# A helical minibinder against a cupin domain protein

The target is a cupin domain-containing protein from Pseudomonadota.

Target sequence: MGIPEIRFTKEEMRARVAFFKDLKGFDTGLIDSEFPSAYRKLYNALGFQPPKGKGGSEVESPVGSNASESSAIKISEGFNIGFCECKPGFGPMMHNHDTNETFIPMTGKWRCSWEVDGQVEYFDVGQWDICSFPAGVQRRFENVTFEEPDKTHWLMFVIGGDSPEVDFSETAKETLRNAGLLK

The site was mostly loop. It comprised a stretch from Glu34 to Ser37, a loop from Pro88 to Phe90, the region from Glu142 to Asp150, and the C-terminal end around Asn178 and Ala179.

Starting binder: MRKLSKAEWLKADMLHVYSRQLPVLLELYGELLYAIVVEGDITPETINAYIDTGKKIEKTIKKMKQ

In silico complex, binder last:
């Protein structure tokens, strides 16, 4: 009935601690971030390690080509935690993953949206609210704190899986192609 | 309807952002004016918020006209 006890020294545990103030953000290597309203800065706190056993070539992370190098806690234990910082009206374009993705605003007001029956539905959520999208659902988040148009706000995201995949929605892909940002 | 250039697509994207921003700022501006004129709230915080919101509205409209 019990859970086996595991011993961890303080030295071993230090690799499992990320101090928010020390996280380094990145805004390059994201396919959609060259589109103006999709610009954002991402911070990888936990996970985002490259997939194991997937062919011989490097596989691009769902959060950009810099994800694994910048992750503070370098583990592959079934989920990944990051933070997004962006201005009102900004956020990733519509996309899905083969795993769950959960959004938890840290500051500001956010629109968490998904595609259904050719339409976009949403909930507006604020600090400490949670919006959780099942695998396969086309989803996005957007900062909607338009009362503070020049101030960035923060959202935490949790992506399930060791090596989650990403695919933009068909509408997002067409927009990116028209802008010369996708072939 | 003709295809938009890359520059036109990027501009349209930001126009959409500003078109969502402007109504929110206008609503806030009206609420602040009501607080000042009807409720008599002449605290520096409310007066400054009213002035600041007006500047944000002007800036937003200017960007939409570019």
């Amino acid at each position: 009935m019990g859970i086996p006890e595991i011993r961890f020294t303080k030295e071993e545990m230090r690799a499992r601690v990320a101090f928010f103030k020390d996280l380094k953000g990145f805004d390059t290597g994201l396919i959609d971030s060259e589109f103006p309203s999709a610009y954002r800065k991402l911070y990888n706190a936990l996970g985002f390690q490259p997939p194991k056993g997937k062919g011989g070539s490097e596989v691009e992370s769902p959060v950009g080509s810099n994800a694994s190098e910048s992750s503070a806690i370098k583990i592959s234990e079934g989920f990944n935690i990051g933070f997004c910082e962006c201005k009102p009206g900004f956020g990733p374009m519509m996309h899905n993953h083969d795993t769950n993705e959960t959004f938890i605003p840290m500051t500001g007001k956010w629109r968490c949206s998904w595609e259904v029956d050719g339409q976009v539905e949403y909930f507006d959520v604020g600090q400490w609210d949670i919006c959780s999208f099942p695998a396969g659902v086309q989803r996005r988040f957007e900062n909607v704190t338009f009362e503070e148009p020049d101030k960035t706000h923060w959202l935490m995201f949790v992506i399930g899986g060791d090596s989650p995949e990403v695919d933009f929605s068909e509408t997002a892909k067409e927009t990116l192609r028209n802008a010369g940002l996708l072939k | 309807m003709r295809k938009l250039s890359k520059a036109e697509w990027l501009k349209a994207d930001m126009l959409h952002v500003y078109s969502r921003q402007l109504p929110v700022l206008l609503e806030l501006y009206g609420e602040l004016l009501y607080a000042i004129v009807v409720e008599g709230d002449i605290t520096p915080e409310t007066i400054n918020a009213y002035i600041d919101t007006g500047k944000k509205i002007e800036k937003t409209i200017k960007k939409m006209k570019q």

The 66-residue binder met this surface mainly through its first helix, with two lysines contributing from the second. All structures and binding effects described here were computed, not measured. Each mutant was built on the baseline, the best design at that point.

## Helix 1 across the target's loops

V17Y replaced a binder valine that rested against the target's Gly89. It was predicted to reduce binding sharply, and the mutant could not be placed reliably. Glycine lets a partner approach the backbone closely, so a tyrosine ring probably lacked room.

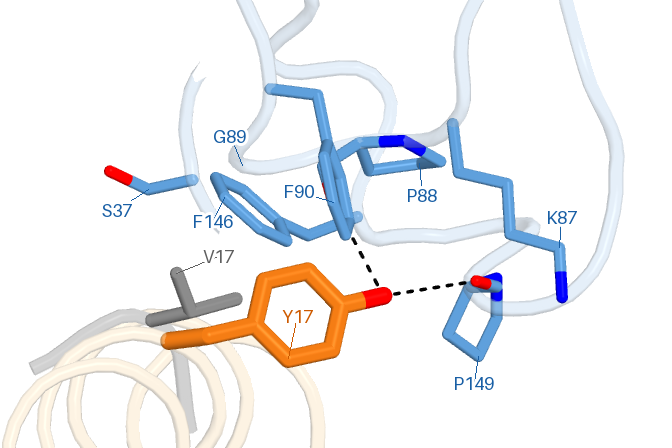
V17Y near Gly89 and Phe90, with the old side chain in gray, the new one in orange and target residues in blue. Throughout, dashed lines are the polar contacts of just the one model drawn; the discussion ignores those that don't recur across predictions.

D13N altered an aspartate that touched the target's Phe35 and Ser37 and hydrogen-bonded to Ser37, including its backbone. Predicted binding suffered badly, with no dependable pose. Asparagine is almost the same size, which suggests that the charged carboxylate mattered as a hydrogen-bond acceptor.

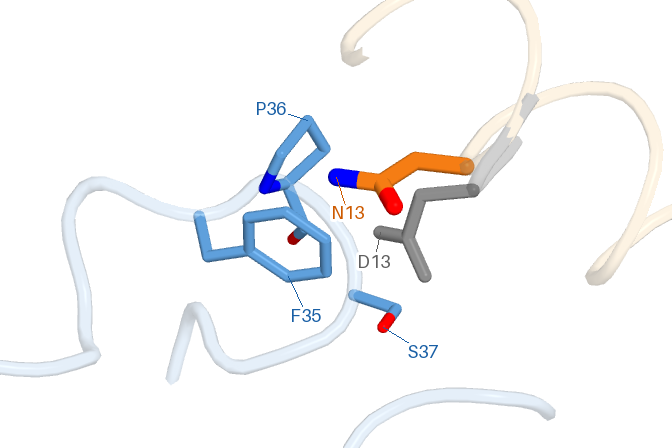
D13N, overlaid on the baseline pose, beside Phe35, Pro36 and Ser37.

R20K, Q21A, V24Q and L25M came together. The binder's Arg20 had formed a salt bridge with Glu142, and the four original residues collectively covered the target's Phe146, Glu147 and Pro149. Versus the baseline, this mutant was expected to bind far worse, and its position was uncertain. It may have lost a close fit over that loop, though no single mutation could be blamed.

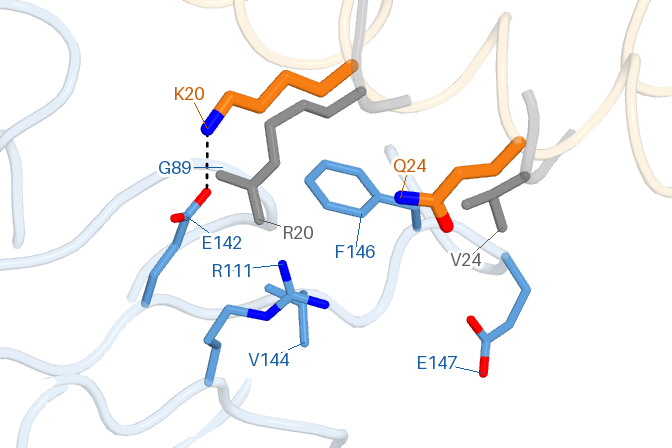
R20K and V24Q near Arg111, Glu142, Phe146 and Glu147.

V17F put phenylalanine in place of the valine facing Gly89. The modelled interaction became much weaker, and no convincing complex emerged. Since the ring fared poorly with or without a hydroxyl, bulk was the likelier problem.

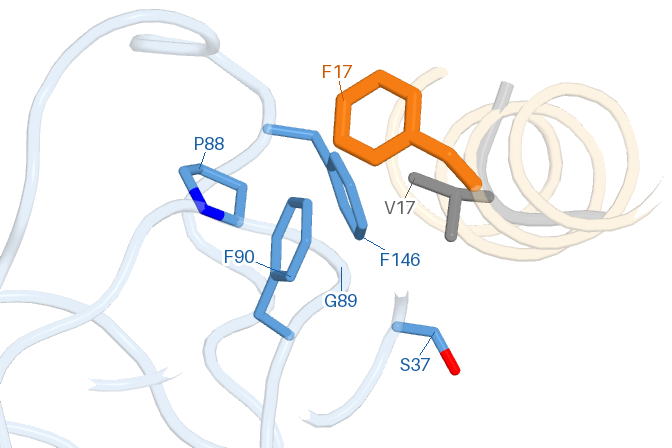
V17F beside Pro88, Gly89 and Phe90.

K6A, M14F, V17I and L25N changed residues touching, respectively, the target's Ala179, Pro36 and Phe90, Gly89, and Glu147 and Pro149. Against the baseline, the prediction was far weaker, without a trustworthy pose. Added bulk at 14 and 17 or lost hydrophobic contact at 25 could each have contributed.

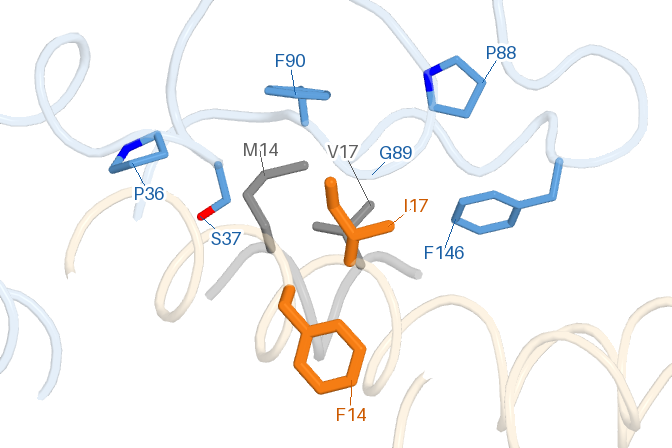
V17I and M14F near Pro36, Gly89 and Phe90.

D13S shortened the aspartate that hydrogen-bonded to the target's Ser37. This cut predicted binding steeply and left the binder's placement unresolved. Serine lacks both the reach and the charge of aspartate. Together with D13N, it suggested that polarity alone was not enough here.

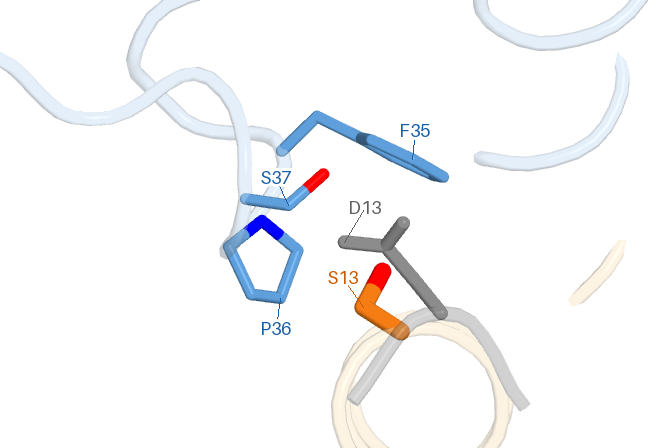
D13S, overlaid on the baseline pose, next to Phe35, Pro36 and Ser37.

## The start of helix 1 and the target's C-terminal end

W9L replaced a tryptophan lying against the target's Asn178. Predicted binding improved, and this mutant became the baseline. Leu9 touched both Asn178 and Ala179, while the binder's Asp13 lost some packing against Ser37 but kept its hydrogen bonds. The smaller, helix-friendly leucine may have seated more easily against the target's helix.

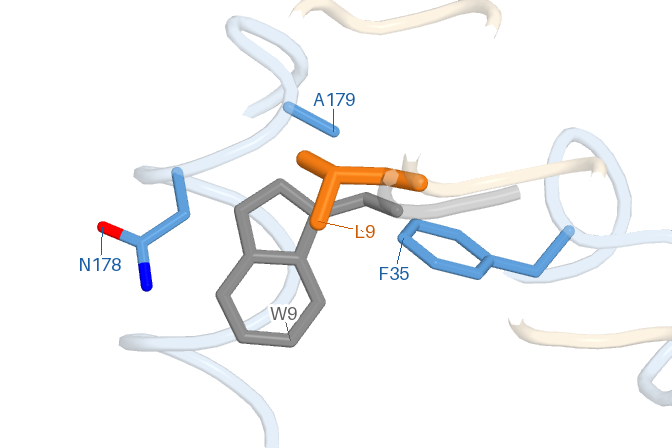
W9L beside Phe35, Asn178 and Ala179.

V17R introduced a long, charged side chain where valine met Gly89. It was computed to bind far worse than the new baseline. Arg17 reached the target's Ser37, Gly89 and Phe90, but the binder's Met14 lost its contacts with Pro36 and Phe90, and Lys6 lost a salt bridge to Glu34. The arginine apparently made room at its neighbors' expense, again pointing to tight space.

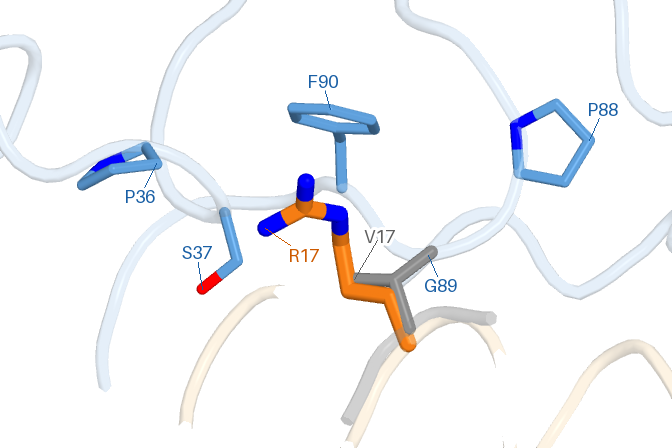
V17R among Pro36, Ser37, Gly89 and Phe90.

K6R changed the lysine that, in this baseline, paired with the target's Glu34. The predicted interaction was about as strong as before, and the mutation was not kept. Arg6 gave up the salt bridge, instead hydrogen-bonding to the backbone of Ala179 and Gly180 and touching Leu181. One set of contacts seemed to offset the other.

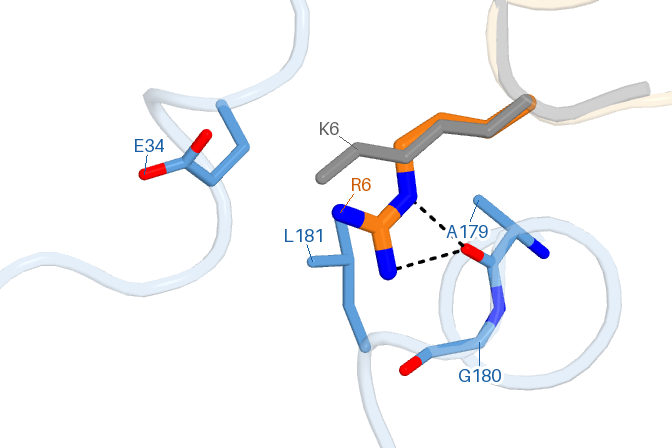
K6R near Glu34, Ala179, Gly180 and Leu181.

## Both helices and the Phe146 loop

L9I, R20F, L28M and K56E were combined. The binder's Leu9 had touched Asn178 and Ala179, Arg20 had paired with Glu142, Leu28 had met Glu147, and Lys56 had hydrogen-bonded to the Glu147 backbone. The combination was predicted to be much weaker than the baseline. Ile9 and Met28 kept the same partners, and Phe20 touched Phe146 but could form no salt bridge. Glu56 lost the hydrogen bond and sat near the target's like-charged Asp150, which now paired with Lys63 instead of Lys59. Removing positive charge opposite an acidic surface was a plausible, though not isolated, cause.

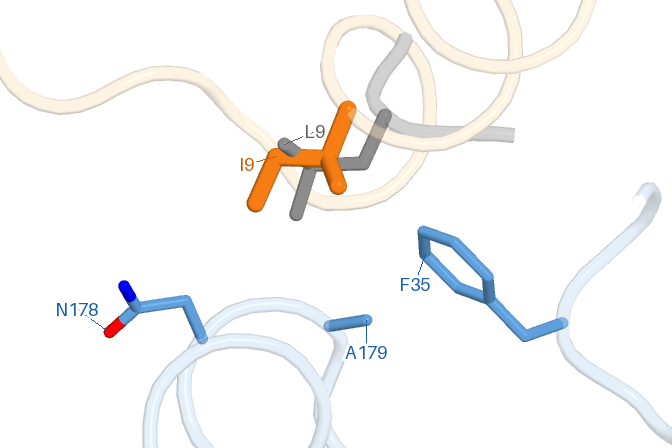
L9I beside Phe35, Asn178 and Ala179.

L9K, Q21Y, V24Y and K59R affected the leucine on Asn178 and Ala179, two residues on Phe146, and the lysine paired with Asp150. Expected binding fell heavily, and the model settled on no reliable arrangement. Two tyrosines may have crowded the target's loop, although the new charge at 9 could also have hurt.

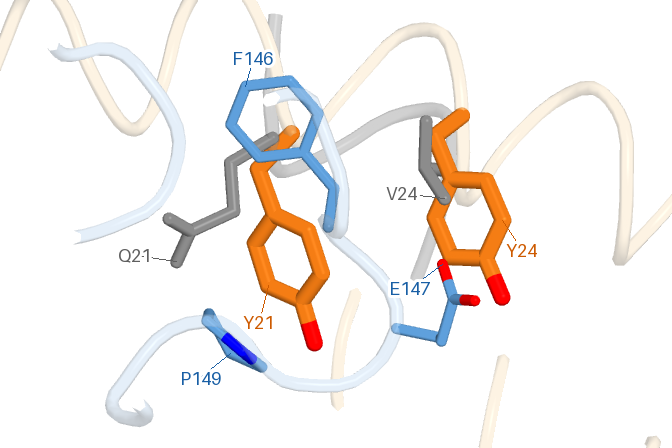
Q21Y and V24Y facing Phe146, Glu147 and Pro149.

## Helix 1 from Pro36 to Glu147

M14F, this time alone, replaced the methionine spanning the target's Pro36 and Phe90. Predicted binding suffered greatly. Phe14 kept Pro36 but lost Phe90, while the binder's Val17 picked up Ser37 and Phe90. A rigid ring probably could not follow the gap as flexible methionine did.

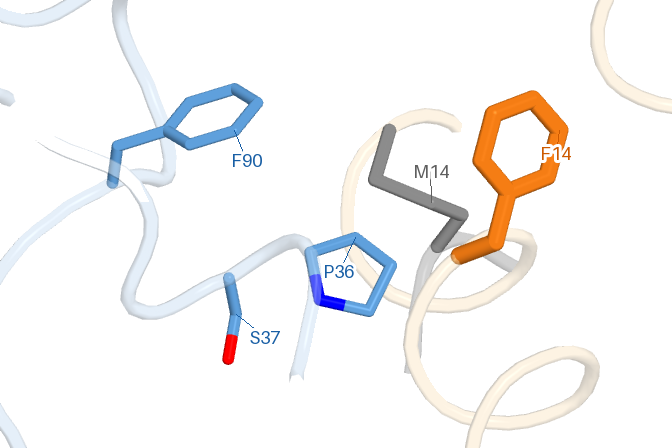
M14F near Pro36, Ser37 and Phe90.

M14L, R20P, L25V and L28I changed that methionine, the arginine paired with Glu142, and two leucines on Glu147. This mutant was expected to bind far worse than the baseline and had no well-defined pose. Proline in mid-helix was the obvious suspect, since it breaks backbone hydrogen bonding and removes the salt bridge, but the other mutations could have shared the blame.

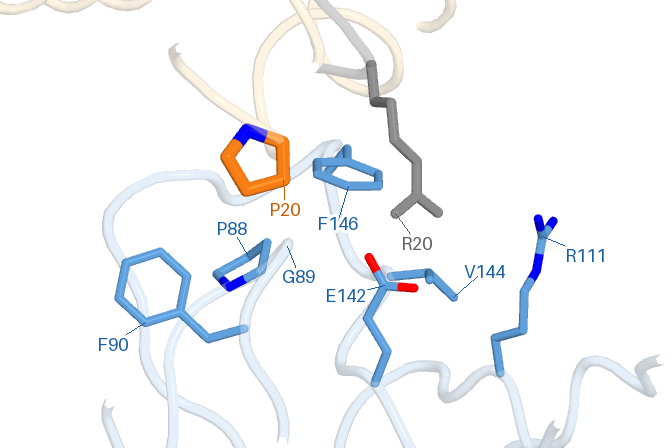
R20P, overlaid on the baseline pose, near Arg111, Glu142 and Phe146.

V24F enlarged a valine touching the target's Phe146 and Glu147. It made the modelled interaction weaker. Phe24 kept both partners, but the binder's Leu28 lost Glu147, and a new salt bridge between Lys63 and Asp150 did not compensate. The ring may have held the end of the helix away from the loop.

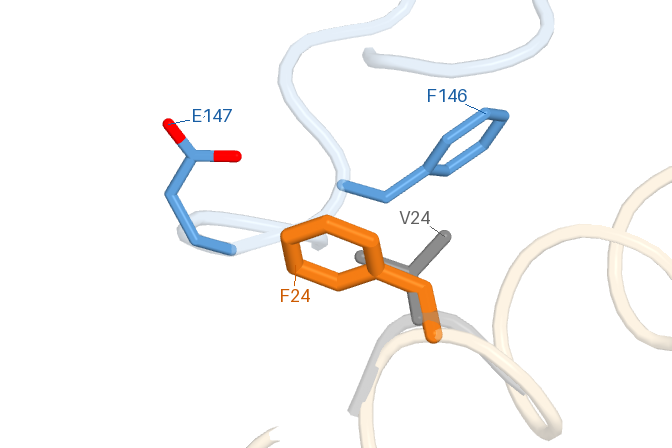
V24F against Phe146 and Glu147.

## Around Phe35 and farther along the binder

L9A, D13N, Q21V and K59L altered residues contacting, in order, the target's Asn178 and Ala179, the Phe35 to Ser37 stretch, Phe146 and Pro149, and Asp150. The prediction was far weaker than for the baseline, with no credible placement. D13N had been very costly alone and might have sufficed, so little was learned about the others.

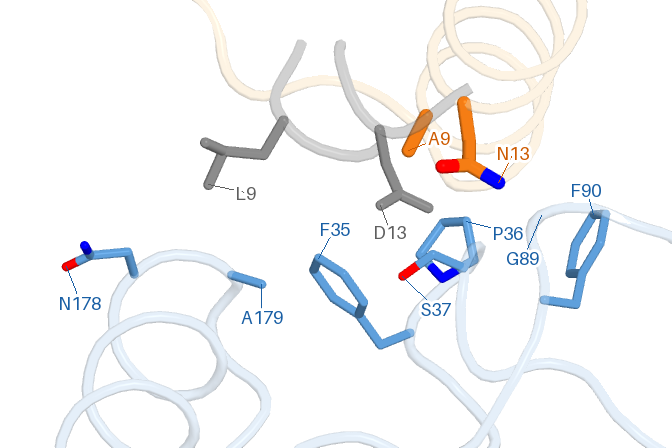
D13N and L9A near Phe35, Ser37, Asn178 and Ala179.

L10F, H16D, I42T and K63Q came as a set. The binder's Leu10 had lain on Phe35 and Pro36, while the other three had no consistent target contact. The set boosted predicted binding and was kept. Phe10 met the same partners, perhaps with better ring packing, and the other three still made no stable contact. Lys6 lost its Glu34 salt bridge and Asp13 its contact with Pro36, while Arg20 no longer sat close to the target's like-charged Arg111. The gain could not be assigned to any one mutation.

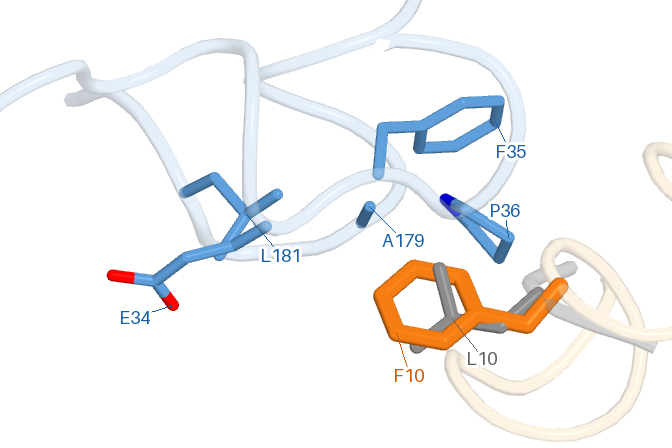
L10F beside Glu34, Phe35 and Pro36.

## The resulting design

The best design carried W9L, L10F, H16D, I42T and K63Q. It was predicted to bind far better than the start, with a confidently modelled interface.

Final binder: MRKLSKAELFKADMLDVYSRQLPVLLELYGELLYAIVVEGDTTPETINAYIDTGKKIEKTIKQMKQ

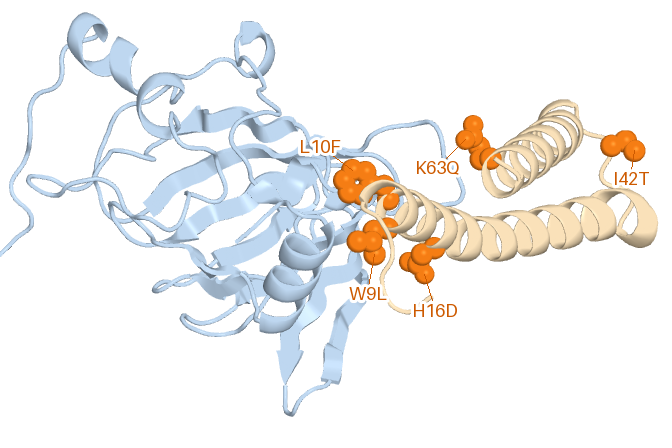
The final complex, with the target in pale blue, the binder in pale orange and side chains changed from the start as orange spheres.

## What the target wants

The predictions favored a closely fitted first helix, with aspartate at binder position 13 to hydrogen-bond to Ser37, flexible methionine at 14 across Pro36 and Phe90, and compact valines at 17 against Gly89 and at 24 against Phe146. Leucine was preferred to tryptophan at 9. Phenylalanine at 10 belonged to the best design, though it was never tested alone, and position 6 accepted lysine or arginine.

The best design also kept Gln21, Leu25 and Leu28 on the Phe146 loop, with Arg20, Lys56 and Lys59 facing the target's Glu142, Glu147 and Asp150. These were changed only in combinations, so the case for each was less certain. The predictions argued most clearly against aromatic rings at 14, 17 and 24, arginine at 17, and neutral polar substitutes for Asp13.